Designing a minibinder against a DUF2283 domain-containing protein

The target is a DUF2283 domain-containing protein from the DPANN group.

Target sequence: MKTKNLIYNGIGKGVWNYDLKHDILLLKVKNLLYEKSVDIDDYTIHFDPGGLTMGLEIEDASKVLDVSKEALRQISFFRYDILIKGGRIQIKILLLTKSRNKELKLQQDIERVLEQEQTALEVSCSTK

Starting binder sequence: MTFRELEIEFMNILFEQIDEGKVTEEAAEKLERLLEEMGDLKGKNPKEYKYLKKMFKRFVIDQ

This is the structural model for those sequences.
């Protein structure tokens, strides 16, 4: 099984959007097509037609990340890493944001069993 | 169009809007056509119609 990797560089290949009304944070790879989604807990993983992950969506984001909604409007940097192997998925998220004149570093590290078979992959997405 | 095909098309338009910060005239015309096709589901697949309508409002109208 071949693992596909996205290229990292100092110019962000990722974009993000925070929907304040619905408290939904979207982190995605710019300019990839969408084909399907898989829900895992409060996370939704978006895939492109080739089976490559292209986005990560967090519902109830302020609660899941334990941070104010205002902080989620001021994200300065994100990185996520998704590894799918052996019927398992690992998701690592790093966010840098500001709240009340302080810089906050938010991290998530989650591992779950996949209910559906997915192609093995290792994909990273970052603003830089 | 099927429900699945409509979902894919809507999501790609919404993600393009996030990528680019705008919706082109061509994309807007396609979106209008997708809304008409979504309307065809109303009688045949009312639960799927309701889901697509909520999804559309979440990403396009509030952006």
């Amino acid at each position: 099984m071949k693992t596909k990797n996205l290229i990292y560089n100092g110019i962000g290949k990722g974009v993000w959007n925070y929907d304040l009304k619905h408290d939904i944070l979207l982190l995605k790879v710019k300019n990839l097509l969408y084909e399907k989604s898989v829900d895992i807990d409060d996370y939704t993983i978006h895939f492109d037609p080739g089976g490559l992950t292209m986005g990560l969506e967090i519902e109830d984001a302020s609660k899941v990340l334990d941070v104010s909604k205002e902080a989620l409007r001021q994200i300065s940097f994100f990185r996520y890493d998704i590894l799918i192997k052996g019927g398992r998925i690992q998701i690592k998220i790093l966010l840098l944001t500001k709240s009340r004149n302080k810089e906050l570093k938010l991290q998530q590290d989650i591992e779950r069993v996949l209910e559906q078979e997915q192609t093995a992959l290792e994909v990273s997405c970052s603003t830089k | 169009m099927t429900f699945r095909e409509l979902e894919i098309e809507f999501m790609n338009i919404l993600f393009e809007q996030i990528d680019e910060g705008k919706v082109t005239e061509e994309a807007a015309e396609k979106l209008e056509r997708l809304l008409e096709e979504m309307g065809d589901l109303k009688g045949k697949n009312p639960k799927e119609y309701k889901y697509l309508k909520k999804m559309f409002k979440r990403f396009v109208i509030d952006q």

Nothing here was measured: every structure and every effect on binding is a computed prediction.

Round 1. Does changing the binder's asparagine 12 to tryptophan affect predicted binding?

Result: It seems to, and binding weakens greatly. In the starting design, Asn12 in helix 1 packs against target Tyr34 and hydrogen-bonds to its backbone. With tryptophan, the binder cannot be placed reliably. A bulky ring probably cannot replace a small amide so close to the target's main chain. The starting design remains the parent sequence.

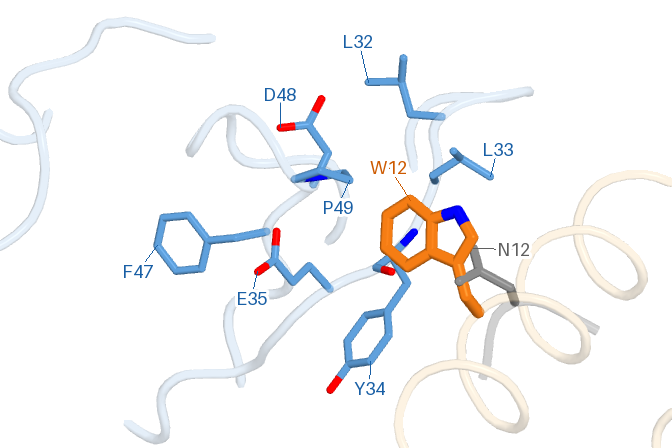
Asparagine 12 to tryptophan, overlaid on the parent's pose near target Leu33, Tyr34 and Glu35, with the old side chain gray, the new one orange and target residues blue. The close-ups each come from a single predicted structure, whose polar contacts are dashed; the text counts only contacts that most of the models share.

Round 2. True or false: changing glutamate 7 to lysine and phenylalanine 59 to methionine makes little difference to predicted binding.

Result: False; it improves. Glu7 only grazed target Tyr34, and Lys7 grazes both Tyr34 and Ser37. In helix 3, Met59 gives up phenylalanine's faint contact with target Glu57. Elsewhere, binder Ile8 gains packing against Tyr34, while binder Arg4 loses a hydrogen bond to the backbone of target Glu35. These small shifts do not clearly explain the gain. Both substitutions enter the parent sequence.

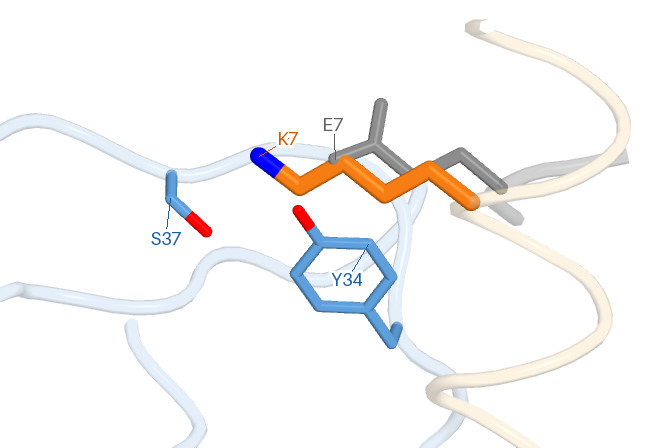
Glutamate 7 to lysine, beside target Tyr34 and Ser37.

Round 3. Would you expect lysine 7 to glutamate, with asparagine 12 to threonine, to destabilise the complex?

Result: Yes, it is likely much less stable. Glu7 still brushes target Tyr34, and binder Arg4 recovers its hydrogen bond. Thr12, however, loses asparagine's packing against target Leu33 and Tyr34 and its backbone hydrogen bond. Threonine is polar but may lack the reach, making it the likelier culprit.

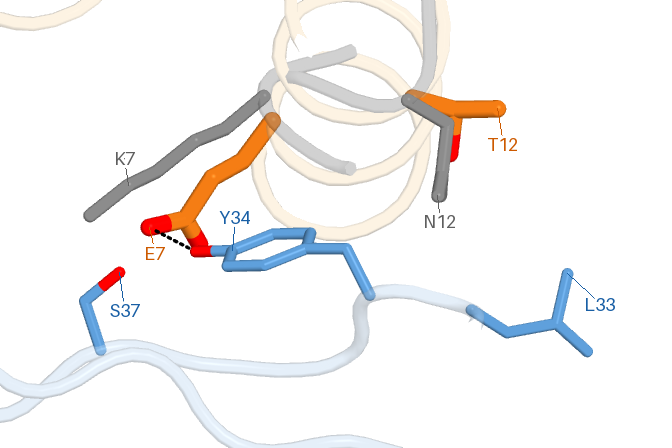
Asparagine 12 to threonine and lysine 7 to glutamate, with target Leu33, Tyr34 and Ser37.

Round 4. Would arginine 4 to glutamate, with aspartate 19 to alanine, count as affinity maturation?

Result: No, predicted affinity erodes sharply. These residues lie toward opposite ends of helix 1. Arg4 formed a salt bridge with target Glu35, which a glutamate cannot do. Asp19 paired with target Lys28, packed against Lys30 and hydrogen-bonded to the backbone of Asn31, whereas Ala19 merely skims Val15 and Lys30. Either loss could contribute.

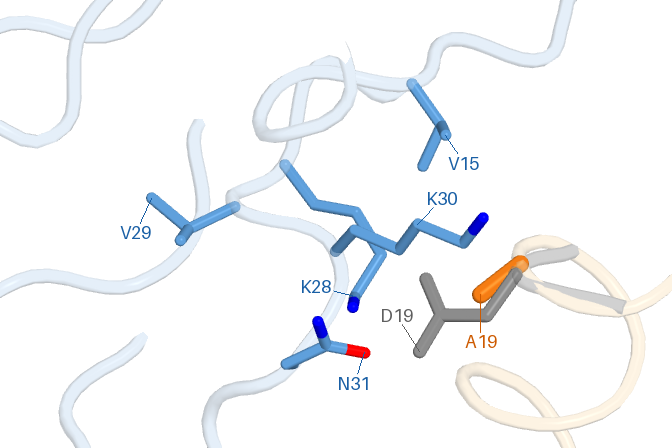
Aspartate 19 to alanine, near target Val15, Lys28, Lys30 and Asn31.

Round 5. Is predicted binding affected by arginine 4 to lysine, phenylalanine 15 to methionine and arginine 58 to glutamate together?

Result: It appears so; binding weakens. Lys4 does not keep the salt bridge to target Glu35. Met15, midway along helix 1, packs against the same target residues as phenylalanine: Leu26, Lys28, Tyr34, His46 and Met54. Glu58, in helix 3, rests against target His22 but loses arginine's salt bridge to Glu57. That charge reversal is a plausible cause, though it is not isolated.

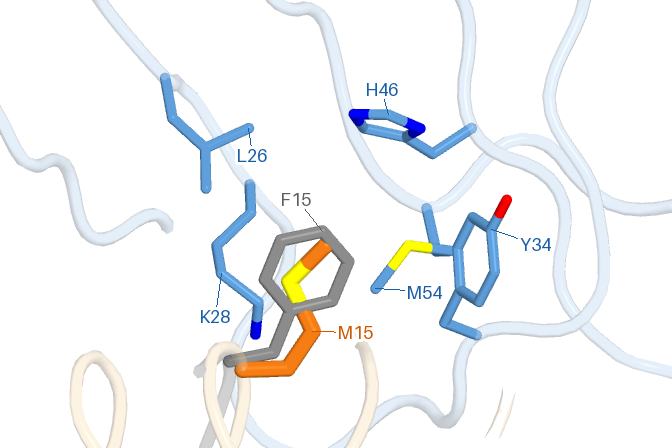
Phenylalanine 15 to methionine, among target Leu26, Lys28, Tyr34, His46 and Met54.

Round 6. True or false: phenylalanine 15 to valine, with aspartate 19 to tryptophan, leaves predicted binding much like the parent's.

Result: False; it deteriorates badly, and no trustworthy binding arrangement emerges. Valine is probably too short to cover the patch under Phe15, while tryptophan replaces the partner of target Lys28 with uncharged bulk.

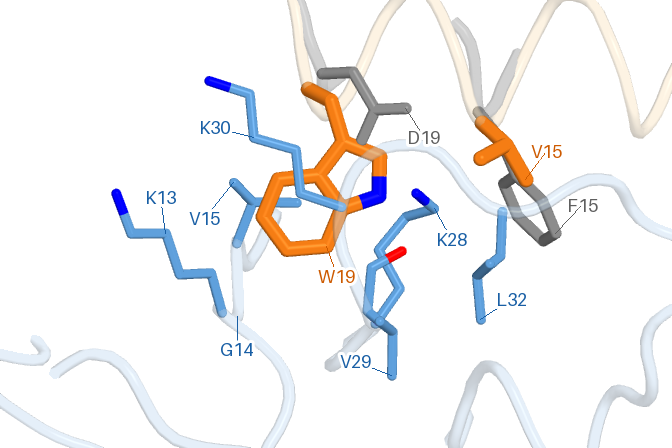
Aspartate 19 to tryptophan and phenylalanine 15 to valine, overlaid on the parent's pose near target Val15, Lys28 and Lys30.

Round 7. Should isoleucine 8 to leucine destabilise the complex?

Result: Yes, a large loss of stability is predicted. Leu8 packs against target Tyr34 and Glu35 just as Ile8 did, but its neighbours suffer: binder Arg4 loses its salt bridge to Glu35, and binder Asn12 its packing against Tyr34. Leucine branches farther from the backbone, which may alter how this stretch of helix 1 sits.

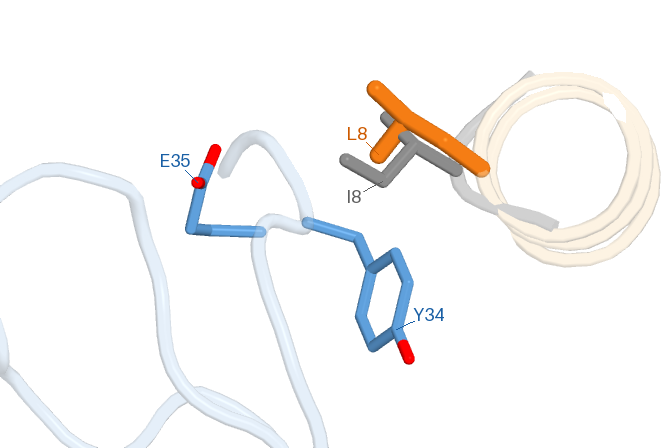
Isoleucine 8 to leucine, against target Tyr34 and Glu35.

Round 8. Would lysine 7 to tyrosine, asparagine 12 to aspartate and isoleucine 18 to valine together mature affinity?

Result: No, predicted affinity falls steeply, and the binder's position becomes uncertain. Lys7 had only glancing contacts, but Ile18 packed against target Val15, Asn17 and Leu26, and valine is shorter. Aspartate matches asparagine's size yet adds a charge and cannot donate a side-chain hydrogen bond to a backbone carbonyl. The effects cannot be separated.

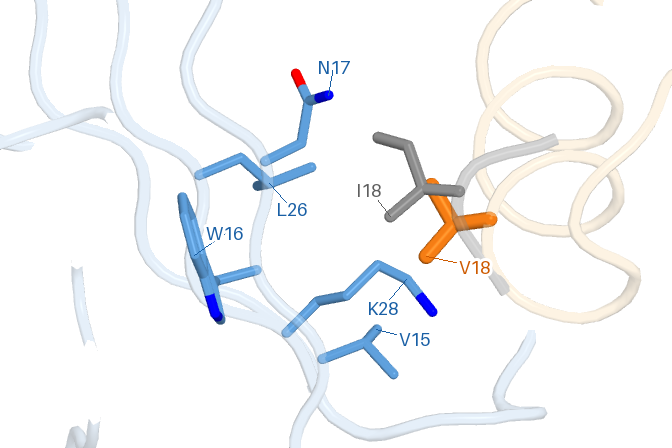
Isoleucine 18 to valine, overlaid on the parent's pose near target Val15, Asn17 and Leu26.

Round 9. Do methionine 11 to leucine, phenylalanine 15 to leucine and aspartate 19 to serine together alter predicted binding?

Result: They seem to; it becomes far weaker, with no dependable docking. These residues occupy successive turns of helix 1, where Met11 lay against target Tyr34, Phe15 covered the central patch and Asp19 paired with target Lys28. Reshaping that face while removing its charge may be too much at once.

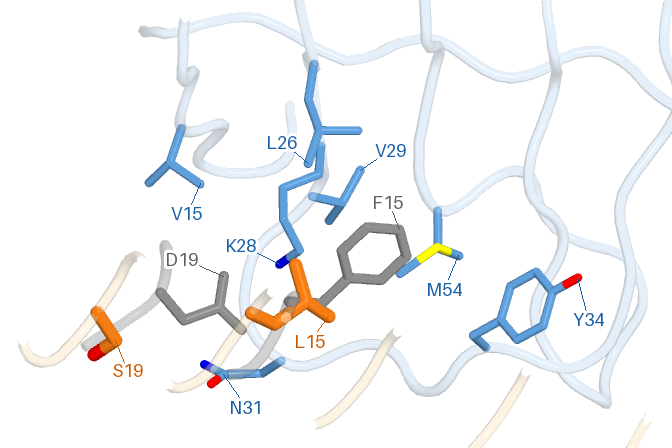
Phenylalanine 15 to leucine and aspartate 19 to serine, near target Leu26, Lys28, Asn31 and Tyr34.

Round 10. True or false: asparagine 12 to phenylalanine barely changes predicted binding.

Result: False; it worsens greatly, and the model cannot settle on a placement. Phenylalanine might seem a good neighbour for target Leu33 and Tyr34, but its ring cannot make asparagine's hydrogen bond. Together with tryptophan in round 1, this suggests that added hydrophobic surface is no substitute for the amide.

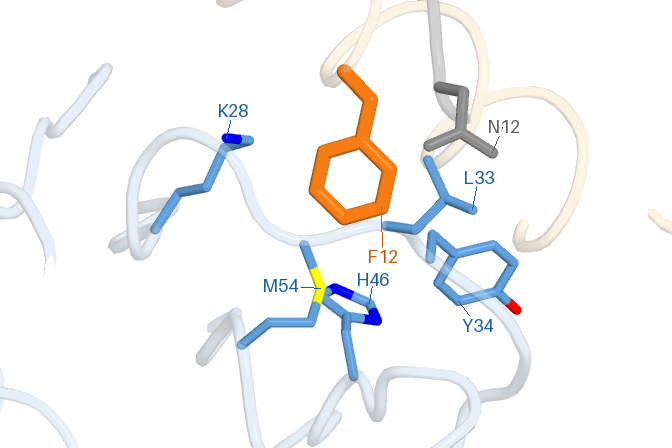
Asparagine 12 to phenylalanine, near target Leu33, Tyr34 and His46.

Round 11. Would you expect tyrosine 51 to arginine to destabilise the complex?

Result: No, the complex is likely stabilised. Tyr51, in helix 3, had no lasting contact with the target. Arg51 forms a salt bridge with target Asp39 and a hydrogen bond to Thr44, so its length and charge appear to suit this acidic, polar surface. Binder Arg58 also gains packing against target Asp19. The gain comes despite binder Lys57 nearing the like-charged target Lys21 and binder Ile18 leaving target Asn17. Arg51 joins the parent sequence.

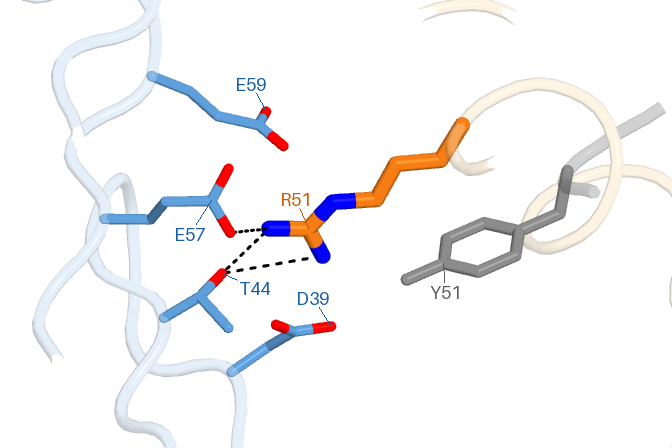
Tyrosine 51 to arginine, with target Asp39, Thr44, Glu57 and Glu59.

Round 12. Is arginine 4 to lysine, with glutamate 36 to aspartate, an affinity-maturing change?

Result: No, predicted affinity stays about flat. Lys4 again drops the salt bridge to target Glu35, and position 36, in helix 2, makes no sustained contact with either side chain. The bridge therefore looks dispensable here, which hints that the other substitutions mattered more in rounds 4 and 5. The parent sequence is unchanged.

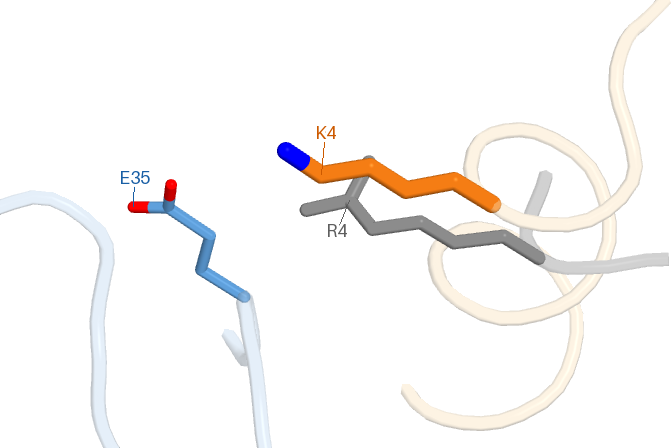
Arginine 4 to lysine, beside target Glu35.

Round 13. Does phenylalanine 15 to glutamine, with isoleucine 18 to valine, affect predicted binding?

Result: It seems to; binding weakens severely, leaving no credible model of the complex. In this parent, Ile18 only brushes target Val15, Leu26 and Lys28, while Phe15 is closely packed. Putting a polar amide against target Leu26, Tyr34 and Met54 is probably the larger cost.

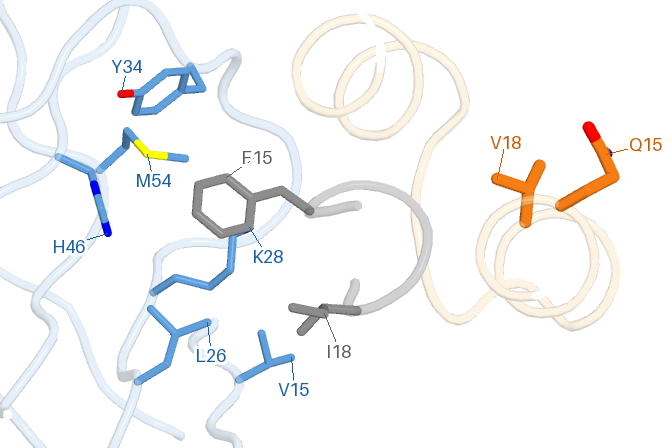
Phenylalanine 15 to glutamine and isoleucine 18 to valine, overlaid on the parent's pose near target Val15, Leu26, Tyr34 and Met54.

Round 14. True or false: methionine 59 to phenylalanine, isoleucine 61 to valine and aspartate 62 to glutamate together have little effect on predicted binding.

Result: False; it improves. The restored Phe59 packs against target Asn17, which methionine only skimmed. Position 61 makes no persistent contact before or after. In the binder's tail, Glu62 packs against target Lys21 and forms a salt bridge that Asp62 lacked, plausibly thanks to its extra methylene. No one substitution can be credited, and all three pass into the parent sequence.

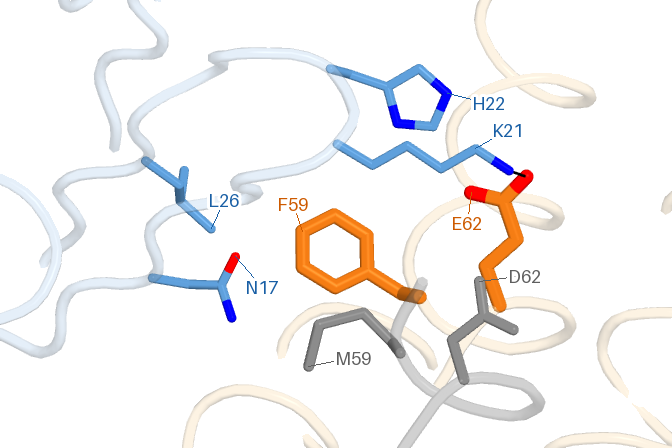
Aspartate 62 to glutamate and methionine 59 to phenylalanine, with target Asn17, Lys21, His22 and Leu26.

Round 15. Is methionine 11 to tryptophan expected to destabilise the complex?

Result: Yes, stability likely drops. Trp11 keeps methionine's contact with target Tyr34 and adds His46, but the binder shifts. Binder Arg51 gains packing against target Thr44, and binder Arg58 a hydrogen bond to the backbone of Tyr18. Meanwhile Arg58 leaves target His22 and Ile24, and binder Ile18 leaves Leu26. The large ring seems to win local contact at the expense of the overall fit.

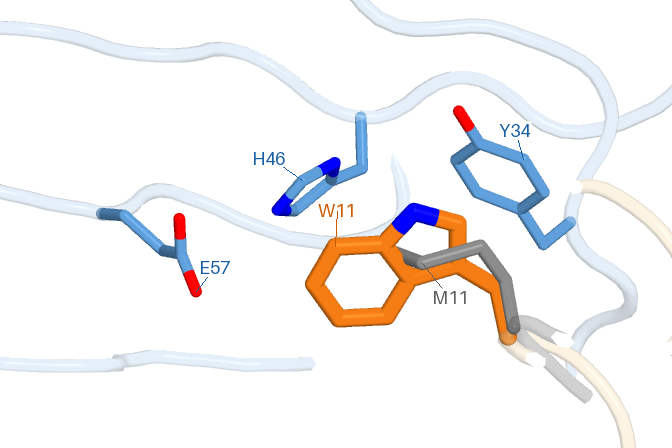
Methionine 11 to tryptophan, near target Tyr34, His46 and Glu57.

Round 16. Would lysine 47 to arginine, with phenylalanine 59 to tyrosine, be considered affinity-maturing?

Result: No, predicted affinity erodes. In helix 3, Lys47 had no stable target contact, and Arg47 just reaches target Asp39. Tyr59 trades packing against target Asn17 for Met1 and Leu26, and hydrogen-bonds to Glu57, while binder Arg58 loses target His22. The hydroxyl may draw the ring into a less useful position, though the contacts alone leave the decline unclear.

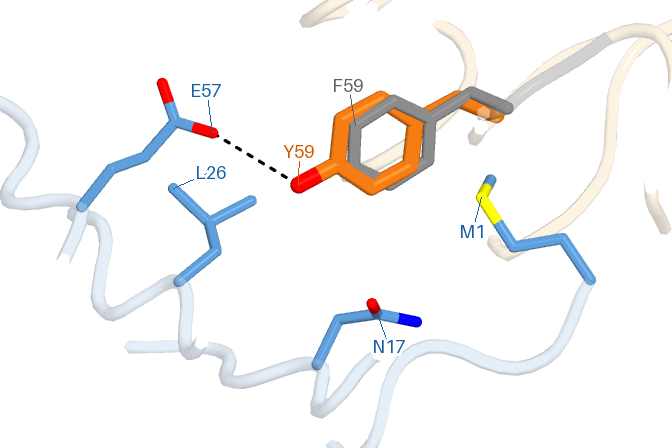
Phenylalanine 59 to tyrosine, with target Met1, Asn17, Leu26 and Glu57.

Round 17. Does isoleucine 18 to phenylalanine, with lysine 47 to leucine, influence predicted binding?

Result: Apparently so; binding weakens. Position 47 stays out of steady contact. Ile18 packed against target Leu26, and Phe18 extends this to Thr3, Val15, Trp16, Asn17 and Lys28, with a backbone hydrogen bond to Thr3. Yet binder Phe59 loses target Asn17, and binder Asn12 loses Leu33. The new ring may crowd out existing interactions.

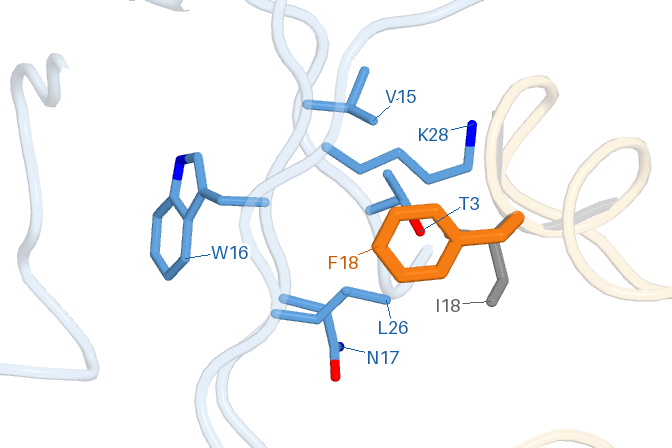
Isoleucine 18 to phenylalanine, among target Thr3, Val15, Trp16, Asn17, Leu26 and Lys28.

Round 18. True or false: isoleucine 8 to valine, with arginine 58 to glutamine, hardly changes predicted binding.

Result: False; it deteriorates. Val8 packs against target Tyr34 instead of Glu35, and binder Asn12 again loses Leu33. Arg58 formed salt bridges with target Asp19 and Glu57 and lay against His22 and Ile24. Gln58 only packs against Asp19 and hydrogen-bonds to Asn17. As in round 5, losing the positive charge is a likely but unisolated cause.

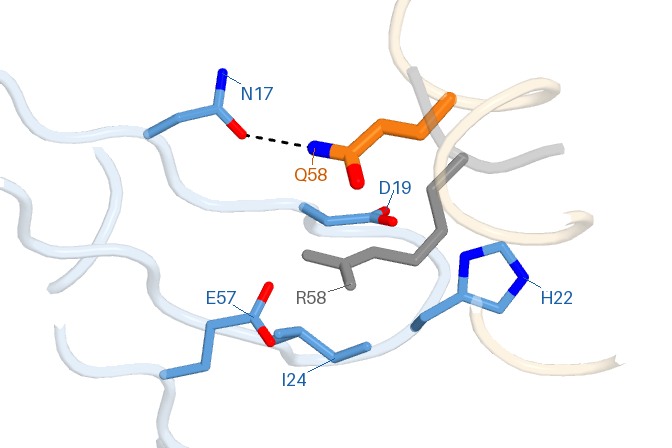
Arginine 58 to glutamine, with target Asn17, Asp19, His22, Ile24 and Glu57.

The best design comes from round 14 and is predicted to bind far better than the start, with a confidently modelled interface. Its net substitutions are glutamate 7 to lysine, tyrosine 51 to arginine, isoleucine 61 to valine and aspartate 62 to glutamate.

Final binder sequence: MTFRELKIEFMNILFEQIDEGKVTEEAAEKLERLLEEMGDLKGKNPKEYKRLKKMFKRFVVEQ

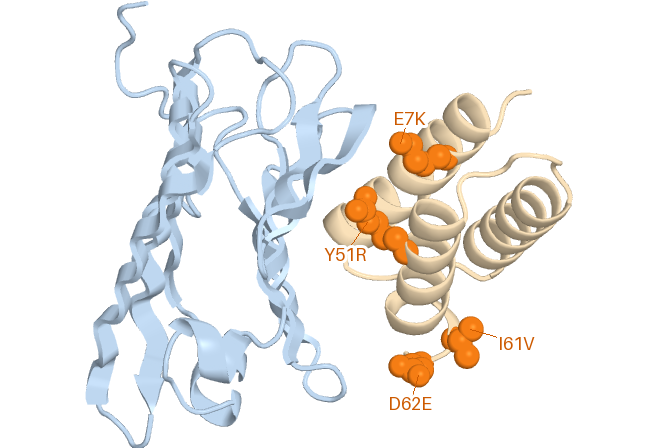
The final complex, with the target pale blue, the binder pale orange and side chains that differ from the start as orange spheres.

For this target, the predictions favor a closely fitted helix 1 supported by complementary charges. On that helix, they favor a small amide, Asn12, at the backbone of target Tyr34, with Ile8 and Met11 packing nearby. They also favor a large hydrophobic Phe15 against target Tyr34, His46 and Met54, a moderately sized Ile18 against Leu26, and an acidic Asp19 facing Lys28, although these three were only changed alongside other positions.

On helix 3, the favored side chains are mostly long and positive: Arg51 for target Asp39, the one gain traced to a single substitution, and Arg58 for target Asp19 and Glu57. In the best design, binder Lys54 also pairs with target Glu59, Phe59 rests on target Asn17, and Glu62 reaches target Lys21.

The predictions argue against aromatic rings at position 12, tryptophan at 11 and even leucine at 8. Less directly, they discourage small or polar residues at 15 and removing the charge at 19 or 58. Added contacts appear to be of little use when they disturb the existing fit.